# Side-chain substitutions in a minibinder designed against an archaeal thioredoxin

The target was thioredoxin from a Candidatus Lokiarchaeota archaeon, with the sequence: MPQGIVDLHTPTDFQNLINEYSDKIIVIDFSATWCGPCKAFAPIFETLQKEYSKNFIFGKVDVDENPSTAQKYKISGVPTTIFIKNGKLLNKVVGASNYNAMKNILEKFKSQYN

The starting design was a 73-residue minibinder: QNPHMELFEMRRLLRRLLKKMKKAKKKGKSKKEIDKLVAEADKEIDKEFPDEELSPAGKQVMLDYLRKKMEAA

Predicted structure:
């Protein structure tokens, strides 16, 4: 299990993570450095990673650094969180969700897939 | 609705601002010259987002991005 949020700099980095942890739910934050809501969401995502580090894999994509991965998942707003298992998109949440909203989603996945 | 920024529209705005700033920039990367260009971009952003659609903190994040790009160019 990775220590912390995995920075996915390239499409290859992204695909390697998906393949290595295909049996886990993988949670990806798509963000941009010019994005105010992304700055507000980042500490929430970090807190969730620490809390659920044994259950889920957490990654981050900068949409300007890795635009083809953002295009693949049709990311039209930032931040956006996606949830993947076995290479399959399970859910996509647009916007800086608060801690409780994100926790509810993660608890639902934990009960459904664990 | 959760706060977010539209990726395509924001990329277009930021690309347009950077192109304009680079065209106006003289040789060198003096802090004074970059400060002036960022101040002009600040005014342009205010015109794009009248009526406080963009928070002061959100605007500052965009201005910091533009400054970093100008310093790297």

The site comprised the target's Trp34, Cys35, Gly36, Pro37 and Lys39, together with Val63 and Asp64, the Ser76 to Val78 loop and the stretch from Val94 to Ser97. The binder's N-terminal loop lay across it, and the binder's Pro3, Met5 and Leu7 formed backbone hydrogen bonds with target Ala96, Val78 and Ser76, respectively. Side chains from the binder's first and third helices gathered around target Trp34. All structures and effects on binding described here were computed, so they are presumably reasonable estimates but not measurements. Each candidate was made from the running best and compared with it.

(1) Substituting binder Glu6 to Ser produced a candidate that ranked lower than the starting design. The glutamate, in the N-terminal loop, had only grazed target Ser76 and Gly77, and the serine did the same while also brushing Trp34. These marginal contacts did not explain the decline.

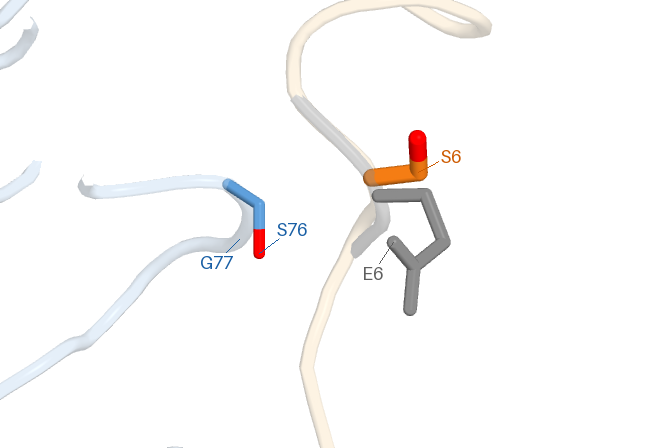
Glu6 to Ser beside target Ser76 and Gly77, with the old side chain gray, the new one orange and target residues blue. Throughout, dashed lines are the polar contacts of just the one model drawn; the text goes by what most predictions agree on, which may be fewer bonds.

(2) Glu6 to Ile scored far below the starting design. The complex could no longer be modelled with confidence, so no new contacts could be assigned. A hydrophobic side chain that branches next to the backbone may have been a poor match for this loop at the rim of the interface.

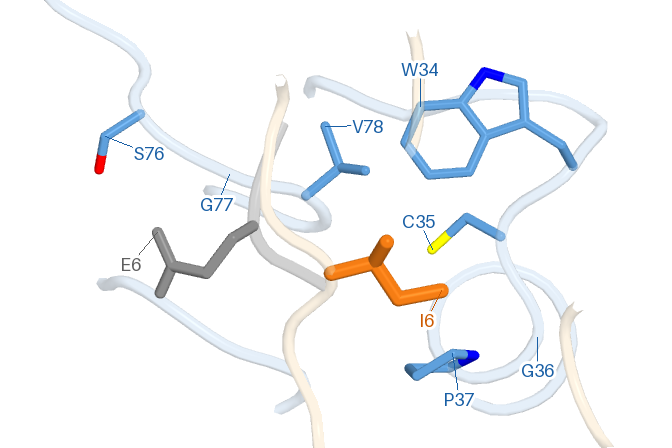
Glu6 to Ile, with target Trp34 to Pro37 and Ser76 to Val78.

(3) Glu6 to Met was predicted to be strongly deleterious and also left the binder's placement uncertain. Methionine is flexible and unbranched, so branching could not account for both large declines. Hydrophobic character at this position was a more plausible common cause, and Glu6 stayed.

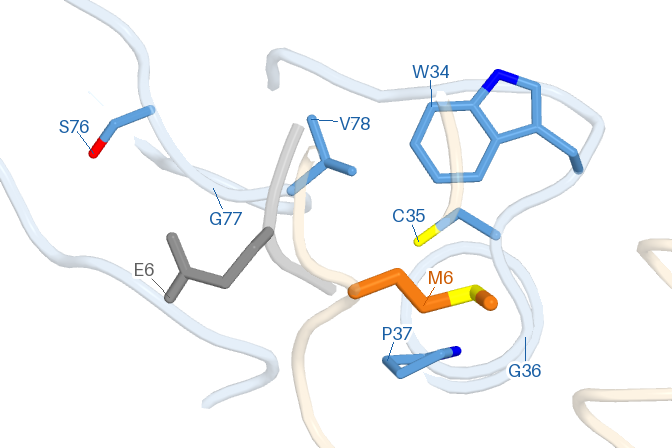
Glu6 to Met, laid onto the earlier design's pose, near target Trp34 to Pro37 and Ser76 to Val78.

(4) With binder Asn2 changed to Pro, the candidate ranked higher and became the running best. The asparagine had rested against target Gly95 and Ala96 and hydrogen-bonded to Ser97. Proline gave up that bond but packed against all of these residues, and binder Val61 gained contact with target Cys35. The ring may have supplied a compact nonpolar surface while stiffening the end of the chain.

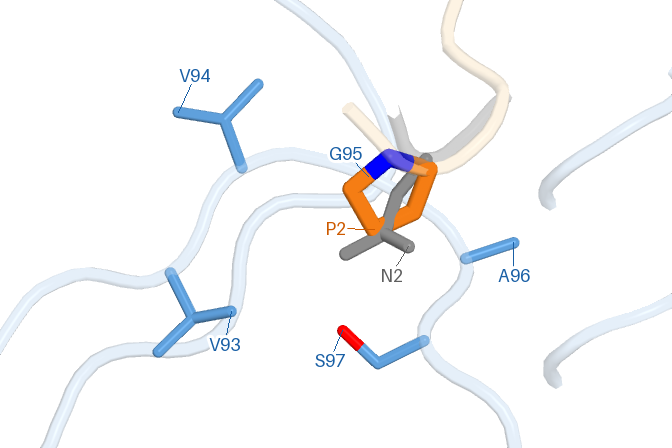
Asn2 to Pro alongside target Val93 to Ser97.

(5) Leu7 to Met, Phe8 to Tyr and Arg11 to Thr, all in the binder's first helix, together scored far below the running best. Leu7 had nestled among target Trp34, Val63, Ile75 and Ser76, and Phe8 had leaned on Ser76. Arg11 had formed a salt bridge with target Asp64 and a hydrogen bond to the Val63 backbone. No reliable arrangement emerged for the candidate. Threonine is too short and uncharged to stand in for arginine, although the decline could not be traced to one substitution.

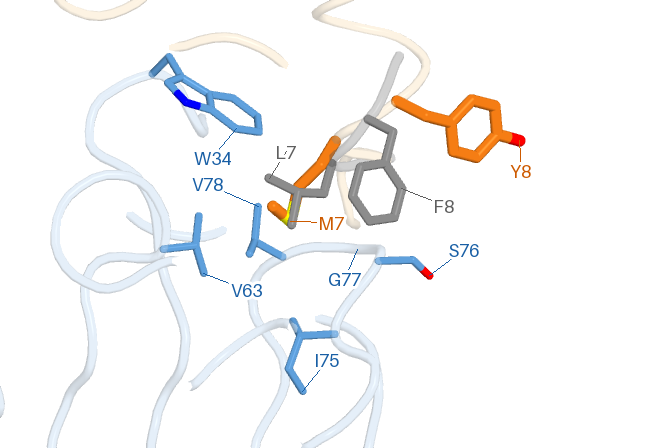
Leu7 to Met and Phe8 to Tyr, with target Trp34, Val63 and Ile75 to Val78.

(6) The combination of binder Gln1 to Phe, Leu7 to Glu and Arg11 to Lys ranked much lower, with no dependable model of the complex. Gln1 had scarcely reached target Val94. Glutamate would have brought a charge into the largely nonpolar niche of Leu7, while lysine kept the charge of Arg11 without its branched set of hydrogen-bond donors. Any of the changes could have contributed.

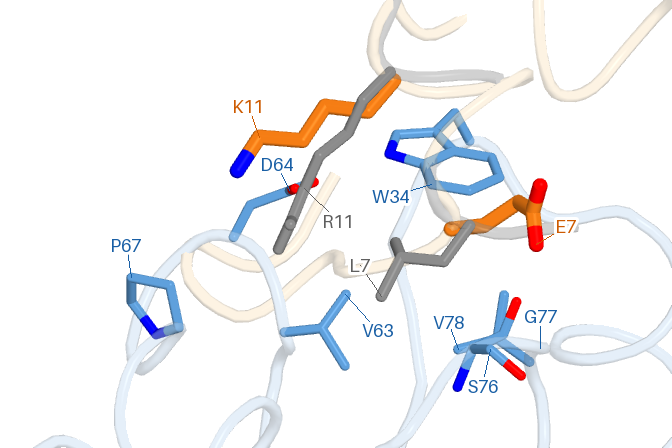
Leu7 to Glu and Arg11 to Lys, laid onto the earlier design's pose, near target Trp34, Val63, Asp64 and Ser76.

(7) Binder Arg11 to Tyr with Leu14 to Phe was predicted to be highly deleterious. The tyrosine packed against target Trp34 and Asp64 and hydrogen-bonded to the latter, but the salt bridge and the bond to the Val63 backbone were gone. Phe14 met Trp34 as the leucine had. Binder Leu7 gained target Val78, while binder Phe8 left Ser76. The added aromatic packing apparently did not make up for what was lost.

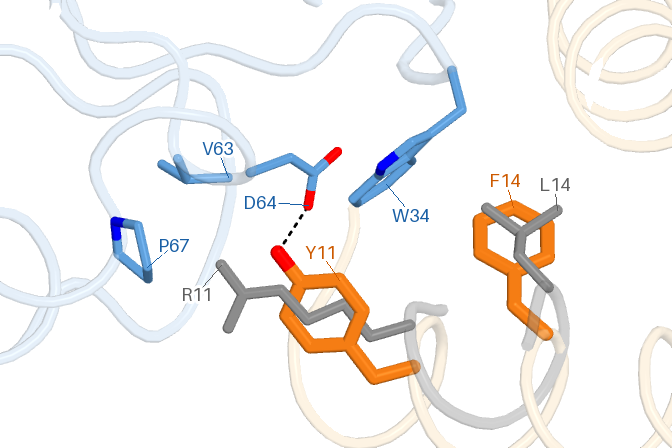
Arg11 to Tyr and Leu14 to Phe, with target Trp34, Val63, Asp64 and Pro67.

(8) A candidate carrying Gln1 to Leu, Glu6 to Thr and Leu7 to Gln scored well below the running best and could not be placed confidently on the target. Of the original binder residues, only Leu7 had packed substantially, which made a polar amide in its niche a natural suspect. Position 6 had already proved sensitive, however, so the cause remained open.

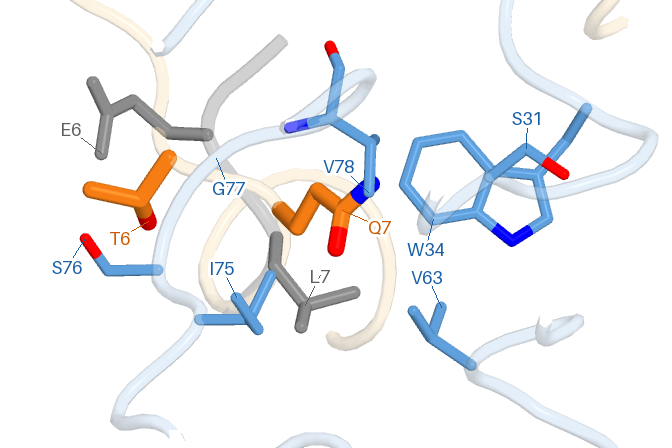
Leu7 to Gln and Glu6 to Thr, laid onto the earlier design's pose, near target Trp34, Val63 and Ile75 to Val78.

(9) Changing both binder His4 and Leu14 to Arg gave a candidate that ranked far lower. His4 had lain against target Val94 and Leu14 against target Trp34, so long, charged side chains were introduced at nonpolar contacts. This may have been costly at either site, but the predicted complex was too uncertain to tell.

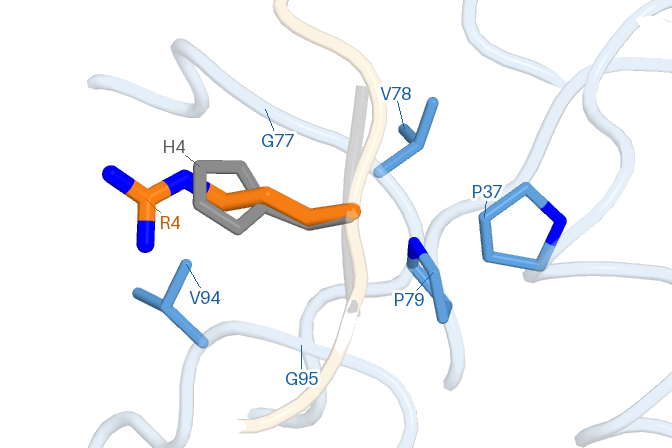
His4 to Arg, with target Pro37, Gly77 to Pro79, Val94 and Gly95.

(10) Binder Glu6 to Asn, Phe8 to Pro and Gly58 to Asn jointly scored above the running best and were all carried forward. The contacts changed little. Asn6 grazed only target Ser76, Pro8 packed against Ser76 as the phenylalanine had, and Asn58, in the third helix, brushed target Pro37 as well as Gly36. Asparagine often caps a helix and proline suits its first turn, so the start of the first helix may have been stabilized. No substitution was tested alone.

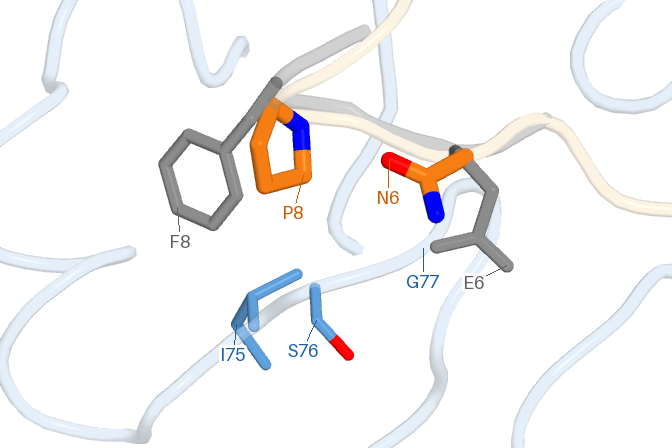
Phe8 to Pro and Glu6 to Asn beside target Ile75, Ser76 and Gly77.

(11) Pairing binder Leu7 to Gln with Arg11 to Glu was predicted to be severely deleterious, and the binder's position on the target became unclear. The pair removed the leucine that had packed between target Trp34 and Ile75 and reversed the charge that had faced target Asp64. Poorer packing and electrostatic repulsion were both plausible causes.

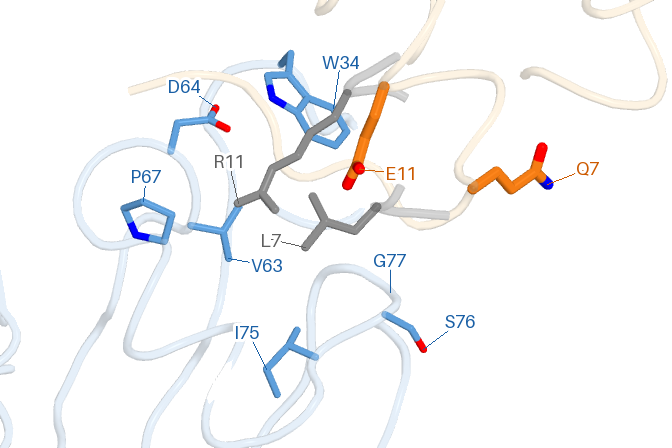
Leu7 to Gln and Arg11 to Glu, laid onto the earlier design's pose, near target Trp34, Val63, Asp64, Ile75 and Ser76.

(12) Binder Met5 to Arg, combined with Tyr65 to Asn, ranked far below the running best. Met5 had packed against target Trp34, Cys35 and Pro37 and shared a backbone hydrogen bond with Val78, whereas the arginine merely skimmed Ser76, Gly77 and Val94. The loop shifted, with binder Pro2 leaving target Gly95 to Ser97 and binder Pro3 moving onto Val94 and Gly95. Asn65 kept the tyrosine's contact with target Trp34 and added a hydrogen bond to Thr33. The displaced loop seemed the likelier cause, though the substitutions were not separated.

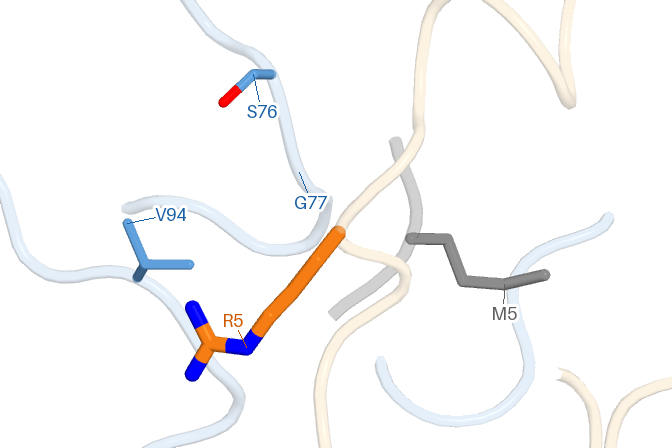
Met5 to Arg, with the old binder laid onto the new pose, near target Ser76, Gly77 and Val94.

(13) Val61 to Ser, in the binder's third helix, scored below the running best. Valine had packed against target Trp34, Gly36 and Lys39, while serine packed only against Trp34 and hydrogen-bonded to Lys39. Binder Asn58 gained a bond to the target Gly36 backbone, but binder Arg11 lost its salt bridge with Asp64. The new hydrogen bonds appeared to be an inadequate exchange.

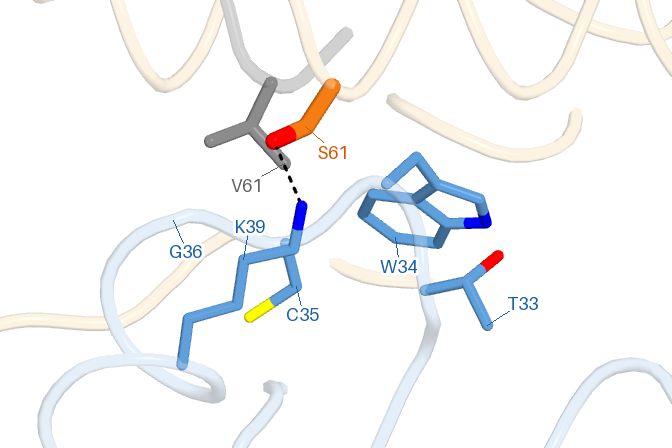
Val61 to Ser, with target Thr33 to Gly36 and Lys39.

(14) Binder Tyr65 to Phe was predicted to be neutral and was not retained. Both rings packed against target Trp34, which suggested that the tyrosine hydroxyl contributed little.

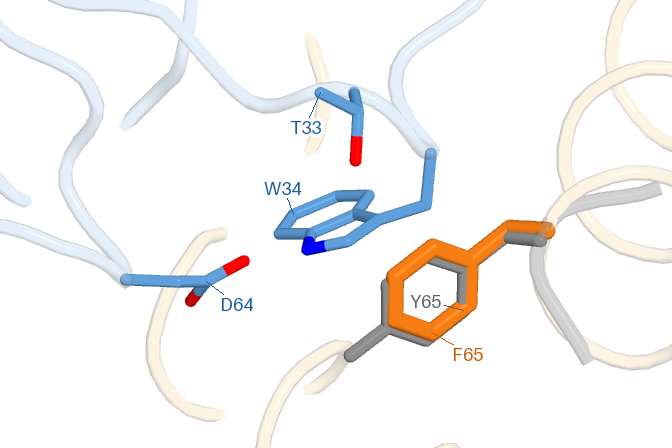
Tyr65 to Phe near target Thr33, Trp34 and Asp64.

(15) The candidate with binder Pro2 to Leu and Met10 to Ile ranked lower. Leucine kept the proline's contacts with target Gly95 and Ser97 but lost Ala96, and isoleucine touched target Trp34 as methionine had. A looser N-terminus would be consistent with candidate 4, although the change at position 10 could also have been responsible.

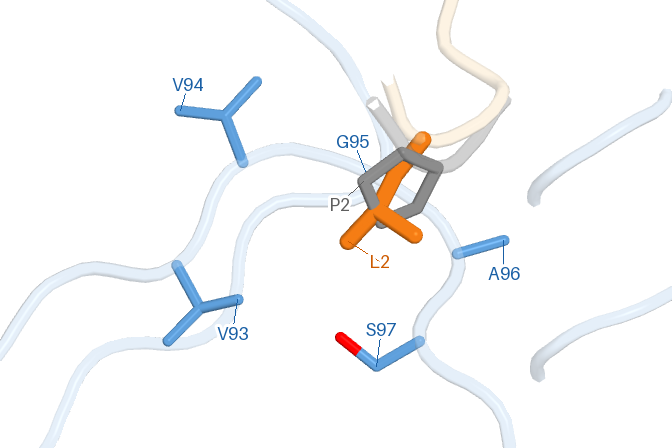
Pro2 to Leu alongside target Val93 to Ser97.

(16) Asp46 to Ser, in the binder's second helix, and Phe49 to Tyr, in the following loop, were together predicted to be beneficial, and this candidate became the running best. Neither position made lasting contact with the target before or after. Binder Met62, however, now packed against target Trp34. The effect was presumably indirect, perhaps a small adjustment in how the helices sat together.

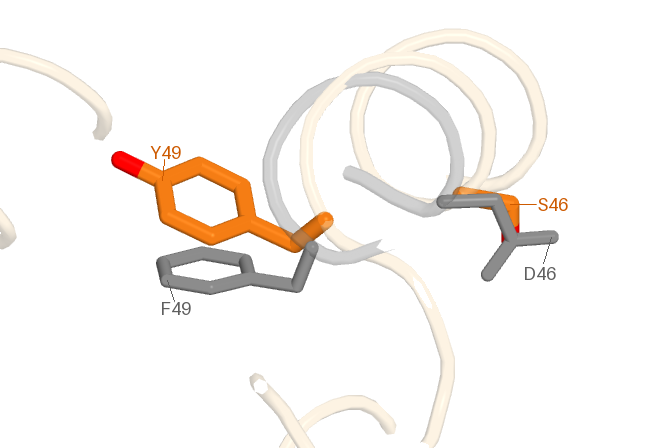
Asp46 to Ser and Phe49 to Tyr, with no target residue close enough to be drawn.

(17) On its own, binder Met5 to Gln scored far below the running best. Glutamine hydrogen-bonded to the target Val78 backbone but lost the packing against Trp34, Cys35 and Pro37. Binder His4 moved onto Pro37 and Val78, taking over the backbone pairing, and binder Pro2 again left target Gly95 to Ser97. Because glutamine is close to methionine in size, the result suggested that a nonpolar side chain was needed to hold the loop in register.

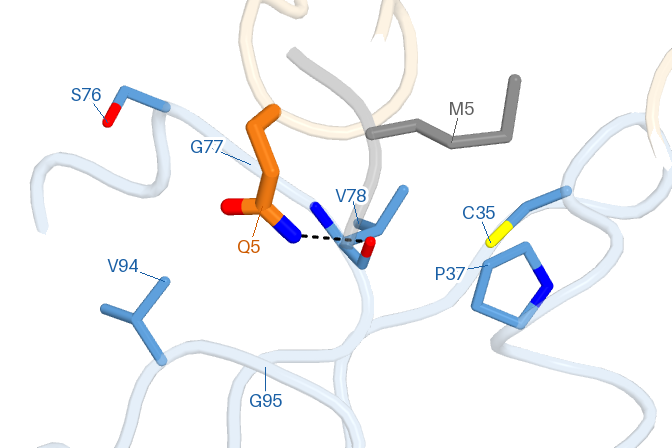
Met5 to Gln, with target Cys35, Pro37, Ser76 to Val78, Val94 and Gly95.

(18) Binder Leu14 to Glu ranked much lower. Unlike leucine, glutamate made no sustained contact with target Trp34, and binder Leu7 also lost target Ile75. New contacts from binder Leu54 to target Pro37, and from binder Asn58 to Gly36 and Pro37, did not compensate. The tryptophan ring appeared to favor a nonpolar partner here.

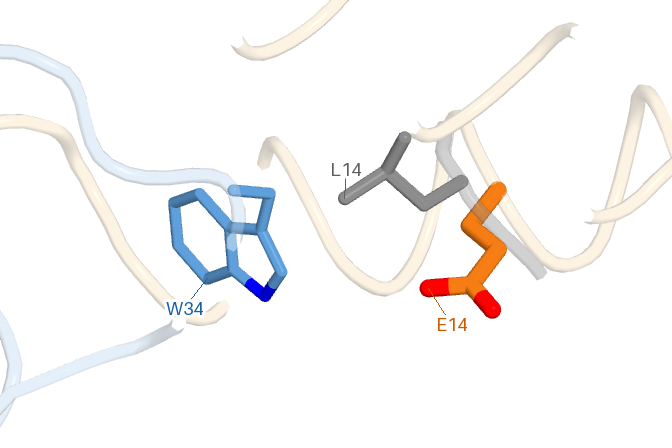
Leu14 to Glu beside target Trp34.

The best design overall was candidate 16, which ranked far higher than the start and had a confidently predicted interface. It carried Asn2 to Pro, Glu6 to Asn, Phe8 to Pro, Asp46 to Ser, Phe49 to Tyr and Gly58 to Asn: QPPHMNLPEMRRLLRRLLKKMKKAKKKGKSKKEIDKLVAEADKEISKEYPDEELSPANKQVMLDYLRKKMEAA

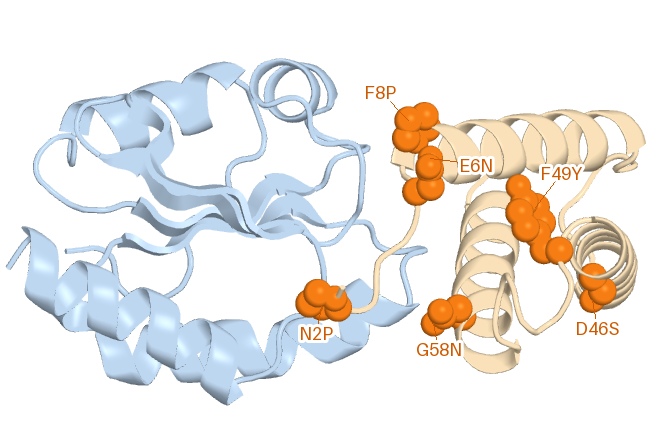
The final complex, with the target pale blue, the binder pale orange and the side chains that differ from the start as orange spheres.

Taken together, the predictions favored a binder that enclosed target Trp34 in hydrophobic side chains, here Met5, Leu7, Met10, Leu14, Val61, Met62 and Tyr65. Single substitutions supported nonpolar residues at binder positions 5, 14 and 61, and either tyrosine or phenylalanine served at 65. Leucine at 7 and an arginine at 11 facing target Asp64 also appeared to be preferred, although both were replaced only in combinations.

The predictions further favored an N-terminal loop held in register by backbone hydrogen bonds to target Ala96, Val78 and Ser76, with proline at binder position 2. Asparagine at 6 and proline at 8 were supported only as part of a group, as were the changes at 46, 49 and 58. The changes to avoid were hydrophobic residues at position 6, loss of the arginine at 11, and above all polar or charged side chains in place of the nonpolar packing around target Trp34, even where they offered a new hydrogen bond.